Q: The target is a DUF1798 domain-containing protein from Aeribacillus: MDEEQVRKITEQLLQVIQKSAQRFERTKKEGLEYDFFAEIKPSVDKILPILDEWEIVAKKWINKYHPRYLHSQQIDTAKEHIENIVIQSFFQDTSKVRFKNIKESAEYTLRSMIREMEKK

The starting nanobody is: QVQLVESGGGLVQPGGSLRLSCAASGFTFSDYRMIWVRQAPGKGPEWIAYINGSSSRYRDDSTKGRFTISRDNAKNTLYLQMTSLKPEDTALYYCARIRDSLRDYLYRGPGTQVTVSS

Co-folded model of the target and the binder:
Amino acid sequence: MDEEQVRKITEQLLQVIQKSAQRFERTKKEGLEYDFFAEIKPSVDKILPILDEWEIVAKKWINKYHPRYLHSQQIDTAKEHIENIVIQSFFQDTSKVRFKNIKESAEYTLRSMIREMEKK
Amino acid sequence: QVQLVESGGGLVQPGGSLRLSCAASGFTFSDYRMIWVRQAPGKGPEWIAYINGSSSRYRDDSTKGRFTISRDNAKNTLYLQMTSLKPEDTALYYCARIRDSLRDYLYRGPGTQVTVSS
């Protein structure tokens, strides 16, 4: 398990969040409706194994380097938030405020991970 | 434990109507988006409509014209009112709840069969 693998997956998840945020803006503004089985489920299914791998490697990295401002519980929370971000971006009736709050929380954790790894 | 039990299916003539019910237990029913899905023999699942609170969405305008999703949170029951039924509506109909996480995105019931035939 090396830092390059952890960094790559963490950056990939930041891209997933940004893509989901762009989708949410289009969903709201254009009133888009998505096919649940052809579009929504496959999009979430793609990220679940990425999130599972990220959880494992991020927690191993934290256990090895003991960063001051990054803890394993934040990994658990970010994992749940990213799943929620992806699914909620497909629904017009998702609260903008709630979406923004979970997005900012997850991004903060992911960027904190990158920042801590860059200090090494 | 989460349970969903569908009822109200049956054999109906083309042009007929049915009201499907989905009794929910084991979770706080009002907190979840609920969805009706159907699956015809030899075909993949097809969503029909979902409802969140009082807000509903339909797969398309044709579905919205013939089917109505609703819920009664006091009775923990989801409904699908179907009218102007056609032979192509023949399928197993089941309800499910949509979770914030899609790892178990649908906890679904066993379904109720709708058969539209002369």

A: All structures and binding outcomes here are computed predictions, not laboratory measurements.

Q: Numbering sequentially along each chain, the first mutant is R33F/R57G, in the binder's CDR1 and CDR2. The start has no reliable placement, so neither arginine has defined contacts. With only this difference, would predicted binding stay the same?

A: No, it would decrease. The mutant cannot be placed reliably either, so contacts offer no explanation. The start remains the current lead.

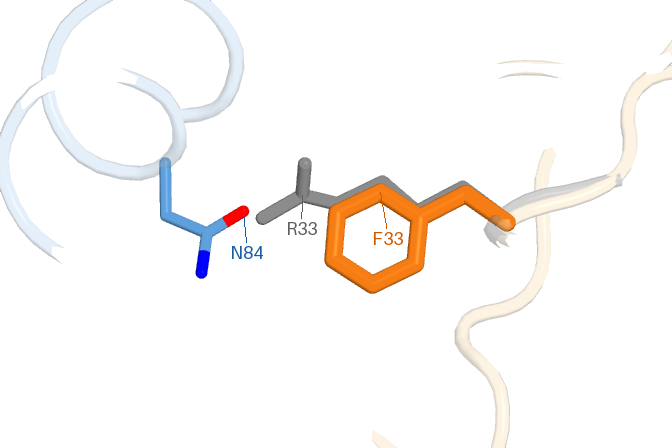
R33F near target N84, with the old binder laid onto the new pose, the old side chain gray, the new one orange and the target blue. Here and below, any dashes link polar atoms that lie close in one sampled model; a bond that most other predictions lack is treated as absent in the text.

Q: Does D100F, at a CDR3 position also lacking defined contacts, sacrifice binding strength?

A: No, predicted strength is roughly preserved. The pose stays uncertain, and the mutation is not kept.

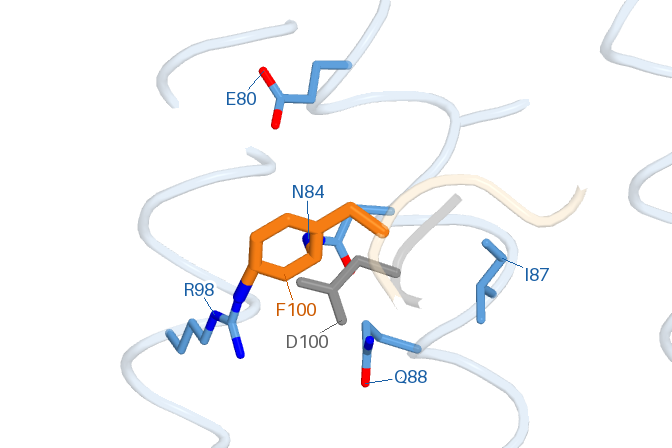
D100F with target N84, I87 and Q88.

Q: What verdict would you give D100Y/R103K, in the same unplaced loop?

A: Neutral; predicted binding is about flat. There is still no dependable pose to interpret, and the current lead stands.

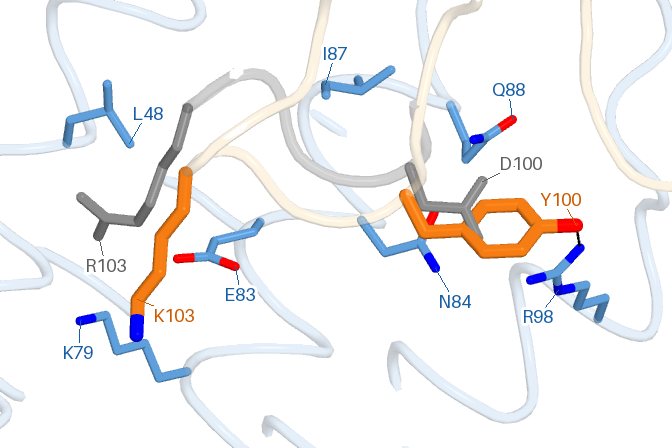
D100Y/R103K with target L48, K79, N84 and Q88.

Q: N52Y/Y105L changes CDR2 and CDR3 residues with no assignable partners. Would binding stay the same?

A: No, it is predicted to increase greatly, and this becomes the current lead. A defined pose appears, with binder Y52 against target D93 and binder L105 against target F36 and I87. Leucine plausibly suits that hydrophobic patch, though neither mutation can be credited alone.

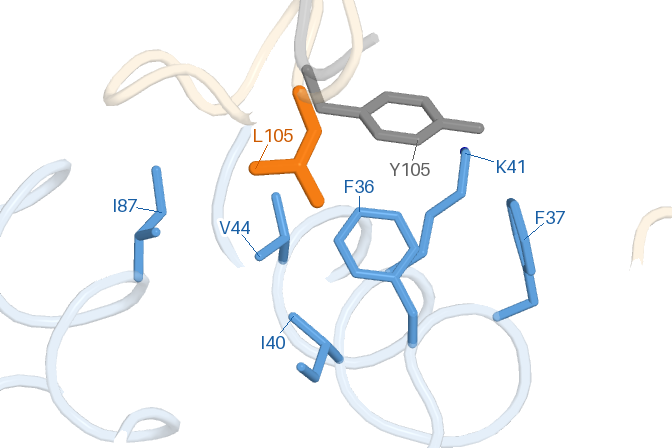
Y105L with target F36, V44 and I87.

Q: Binder R33 hydrogen-bonds to target Q88 and T94 and forms a salt bridge with D93. It also rests against target F91, as does binder Y50. Does R33S/Y50E sacrifice strength?

A: Yes, a great deal of predicted strength is lost, along with any reliable pose. Serine is probably too short to replace arginine's network, and glutamate may be unwelcome near an acidic target loop.

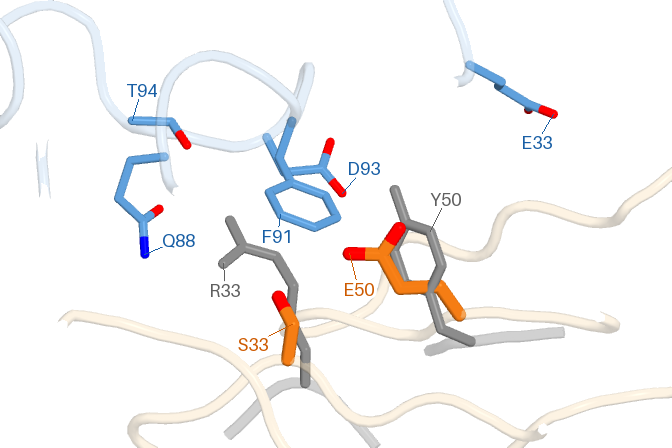
R33S/Y50E with target Q88, F91, D93 and T94.

Q: R33I/R99E replaces that same arginine and binder R99, which only grazes target I87. What is the verdict?

A: Strongly unfavourable; modelled binding falls sharply and the placement becomes uncertain. Both mutants that remove R33 from this lead fare badly, suggesting that its polar network matters, although each carries a second mutation.

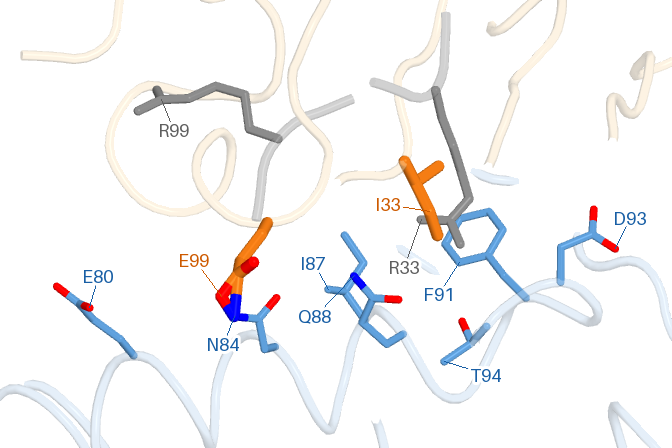
R33I/R99E with target I87, Q88, F91 and D93.

Q: Binder S54 has no consistent partner, while D100 lies against target N84 and hydrogen-bonds to Q88. If S54D/D100G were the only difference, would binding hold level?

A: No, it is expected to decrease. Binder D54 finds no partner either, and G100 merely brushes target E83, N84 and I87. Binder L105 gains target V44, but binder L102 loses target V86. Glycine may loosen the loop, though the added charge at 54 could also contribute.

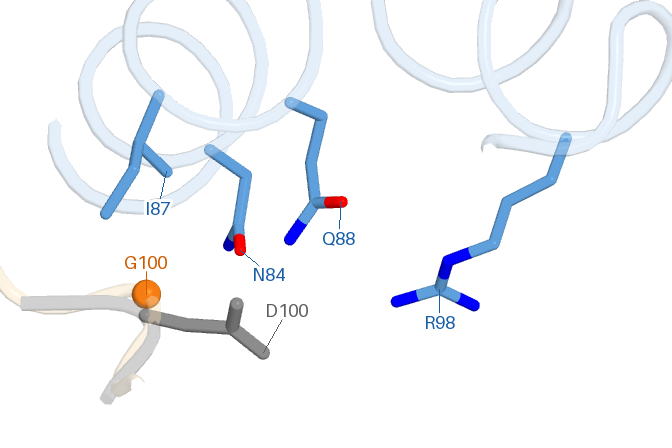
D100G with target N84, I87 and Q88.

Q: Binder L105 sits against target F36 and I87. Does L105I sacrifice strength?

A: No, predicted strength improves, and this mutant becomes the current lead. Isoleucine touches the same residues, so the contacts do not explain the gain. Its branch nearer the backbone may fit the patch more snugly.

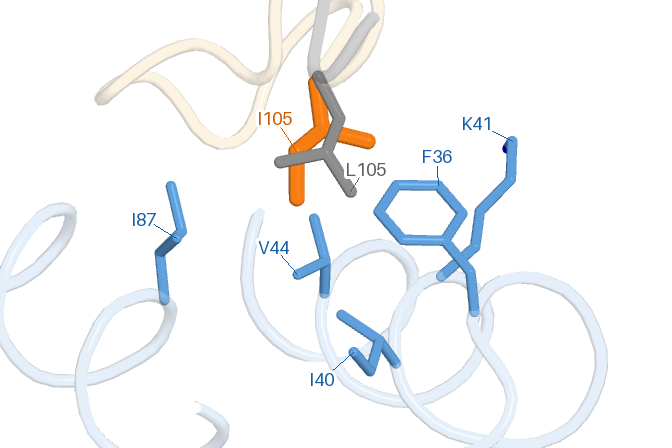
L105I with target F36, V44 and I87.

Q: Binder D100 now only skims target E83, N84, I87 and Q88, while binder R103 lies along target L48 and forms a salt bridge with D52. How would you judge D100Y/R103L?

A: Very unfavourable; predicted binding drops steeply, leaving no trustworthy pose. Losing the positive charge beside target D52 may hurt, as may a bulky tyrosine at binder position 100, but the effects cannot be separated.

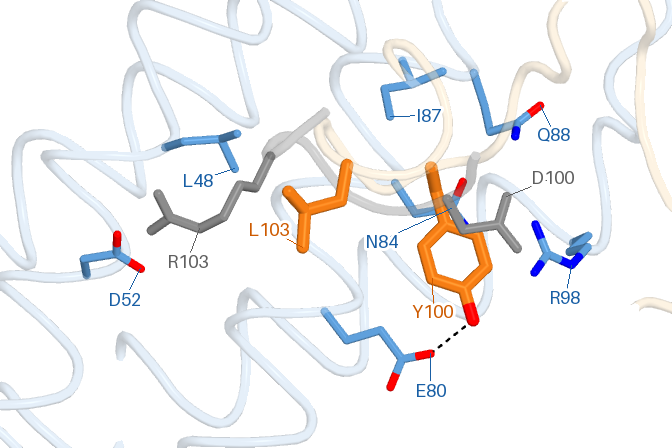
D100Y/R103L with target L48, D52, N84 and Q88.

Q: Binder S101 hydrogen-bonds to target E83, and binder L106 leans on target F36 and F37. Would S101G/L106V leave binding unchanged?

A: No, computed binding would decrease greatly, and the binder no longer settles in a clear position. Glycine removes the hydroxyl and valine shortens the hydrophobic reach, so both contacts could suffer.

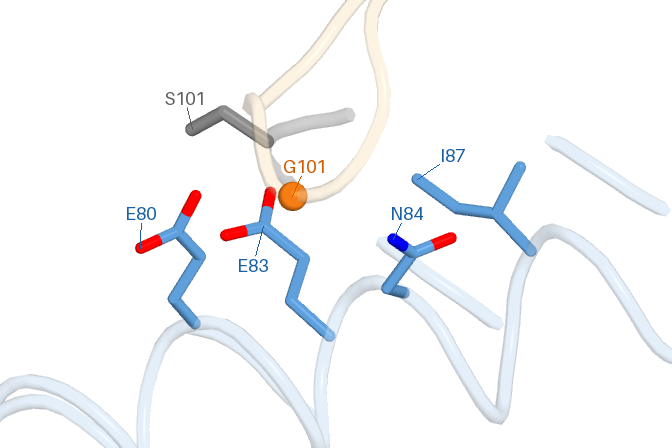
S101G with target E80, E83, N84 and I87.

Q: Binder Y52 rests on target D93. Binder L102 nestles among target V44, I47, L48, E83, V86 and I87, with a backbone hydrogen bond to E83. Does Y52H/L102Q cost strength?

A: Yes, the predicted cost is large. Binder H52 hardly reaches target D93, and Q102 keeps only the backbone bond. Binder R103 loses target L48, while binder I105 picks up target K41. The likeliest cause is a polar amide in a largely hydrophobic pocket, though histidine may share the blame.

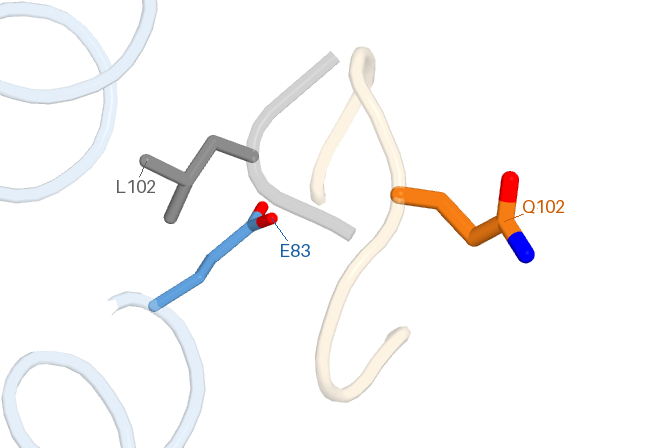
L102Q with target E83, the old binder laid onto the new pose.

Q: What verdict would you give S101N, replacing only the serine that hydrogen-bonds to target E83?

A: Unfavourable; predicted binding goes down. Asparagine loses that bond and makes only glancing contact with target E83 and I87. It can donate hydrogen bonds too, so serine's small size and geometry probably matter.

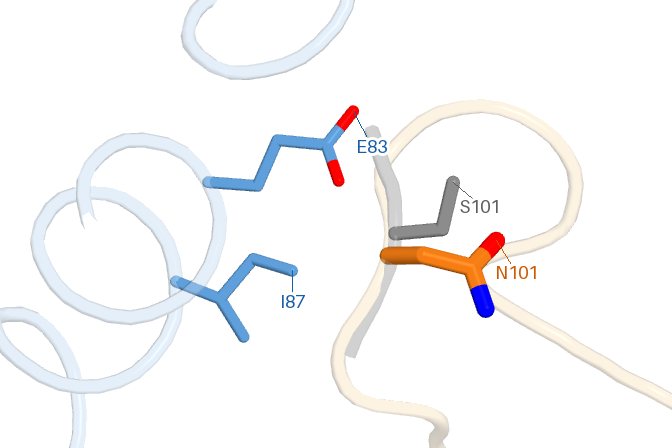
S101N with target E83 and I87.

Q: Binder R99 lightly touches target I87, and binder D100 skims target E83, N84, I87 and Q88. With R99S/D100H as the only difference, would binding stay the same?

A: No, it is predicted to increase, making this the current lead. Both new residues keep the same faint contacts. Elsewhere, binder I105 gains target V44, binder R103 comes near the similarly charged target K79, and binder R59 loses a salt bridge to target D35. The loop may settle better, but these mixed changes single out neither mutation.

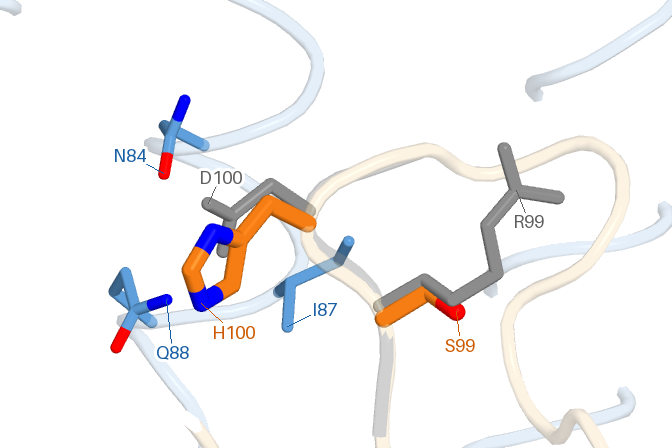
R99S/D100H with target N84, I87 and Q88.

Q: Binder S55 just reaches target D93, and binder I98 presses against target F36 and F91. Does S55T/I98Y sacrifice strength?

A: Yes, predicted strength is sacrificed. Binder T55 has no lasting contact, Y98 retains both target phenylalanines, and binder framework residue W47 loses target F36. The larger ring may disturb the neighbouring packing, though its effect is not isolated.

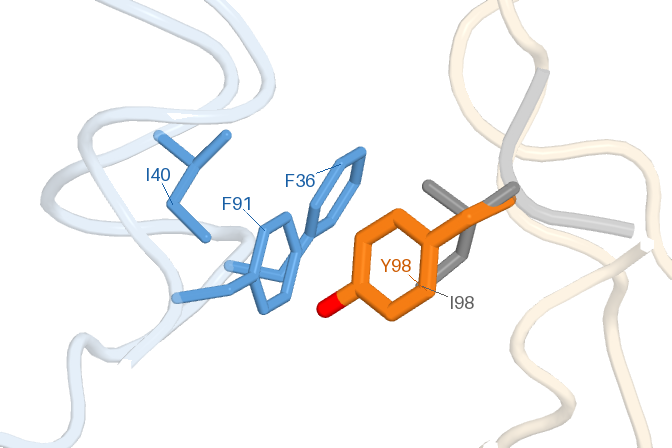
I98Y with target F36, I40 and F91.

Q: What is your verdict on Y52R, replacing the tyrosine that lies against target D93?

A: Neutral; modelled binding is about flat, and the current lead keeps tyrosine. Arginine also lies against D93 without forming a salt bridge, suggesting that reach matters more here than positive charge.

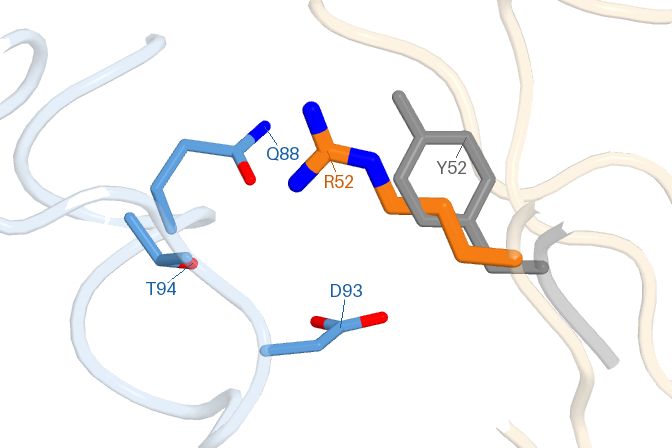
Y52R with target Q88, D93 and T94.

Q: Binder R57 rests against target E33 in a salt bridge and hydrogen-bonds to Q92, while binder L106 contacts target F36 and F37. Would binding be the same with R57V/L106Y?

A: No, it is expected to decrease. Valine still touches target E33 but loses both polar bonds. Tyrosine keeps both phenylalanines, while binder W47 loses target F36. Either the missing bonds or crowding by the ring could be responsible.

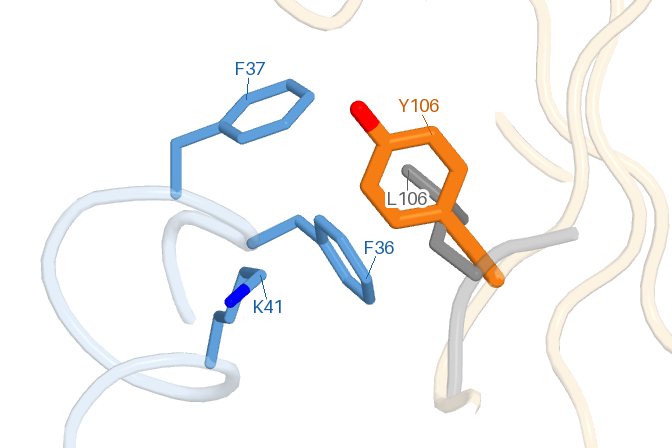
L106Y with target F36, F37 and K41.

Q: Binder R103 lies along target L48, pairs with D52 and sits near the positive K79. Does R103K give up strength?

A: No, predicted strength is about preserved, and the current lead stays. Lysine keeps target L48 but shows neither the salt bridge nor the close approach to K79, so a lost attraction may offset a relieved repulsion.

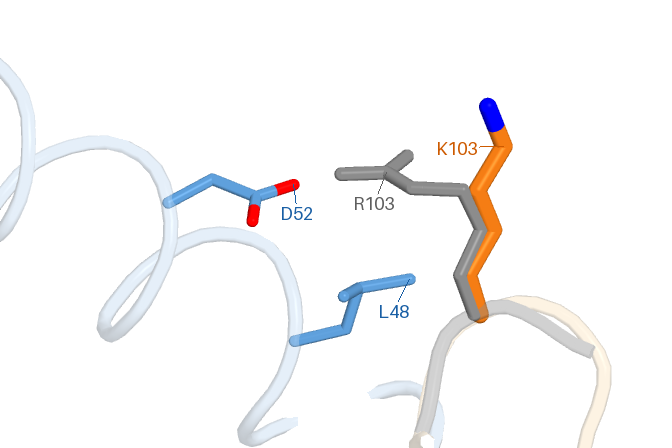
R103K with target L48 and D52.

Q: Y52D/R103Q replaces that same arginine and the binder tyrosine beside target D93. What verdict does it get?

A: Unfavourable; predicted binding goes down. The new aspartate puts negative charge next to target D93, and glutamine only grazes target L48, D52 and E83. Repulsion and weaker packing may both contribute.

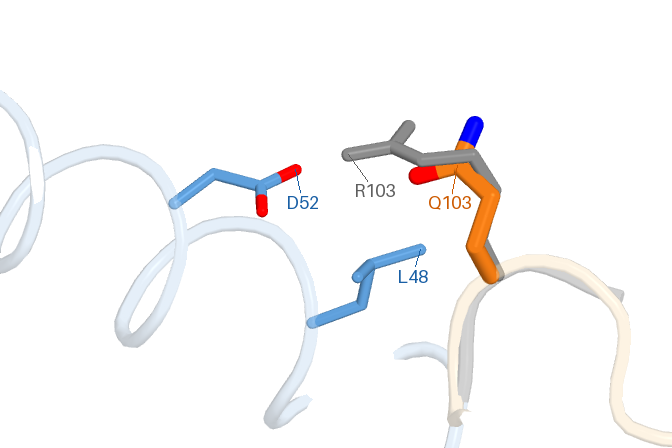
R103Q with target L48 and D52.

Q: Which design ranks best overall?

A: The one carrying N52Y/R99S/D100H/Y105I, which has a confidently modelled interface and is predicted to bind far better than the start: QVQLVESGGGLVQPGGSLRLSCAASGFTFSDYRMIWVRQAPGKGPEWIAYIYGSSSRYRDDSTKGRFTISRDNAKNTLYLQMTSLKPEDTALYYCARISHSLRDILYRGPGTQVTVSS

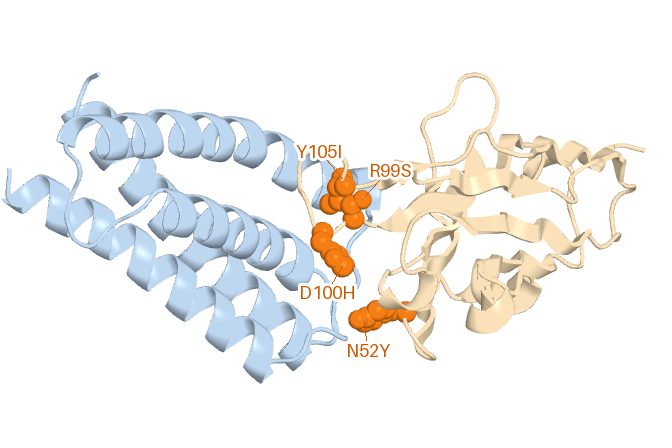
The final complex, with the target pale blue, the binder pale orange and side chains that differ from the start as orange spheres.

Q: What does this target want from a binder?

A: The predictions favour aliphatic CDR3 side chains on its hydrophobic surface. Binder L102 fills the pocket around target V44, I47, L48, V86 and I87, and isoleucine outranks leucine at binder position 105. Binder I98 and L106 cover target F36, F37 and F91 between them, helped by framework V37, P45 and W47 and by Y50 in CDR2.

Around that core, they favour partners for the target's acidic residues: binder R33 for target D93, binder R57 for target E33, and a small serine at 101 for target E83. Binder position 103 accepts arginine or lysine, and 52 accepts tyrosine or arginine. Binder S99 and H100 are favoured as a pair despite their light contacts.

They disfavour asparagine at binder position 101. On the less certain evidence of paired mutations, they also argue against a polar residue at 102, acids at 50 or 52, glycine at 100 or 101, tyrosine at 98 or 106, and removing the positive side chains at 33, 57 or 103.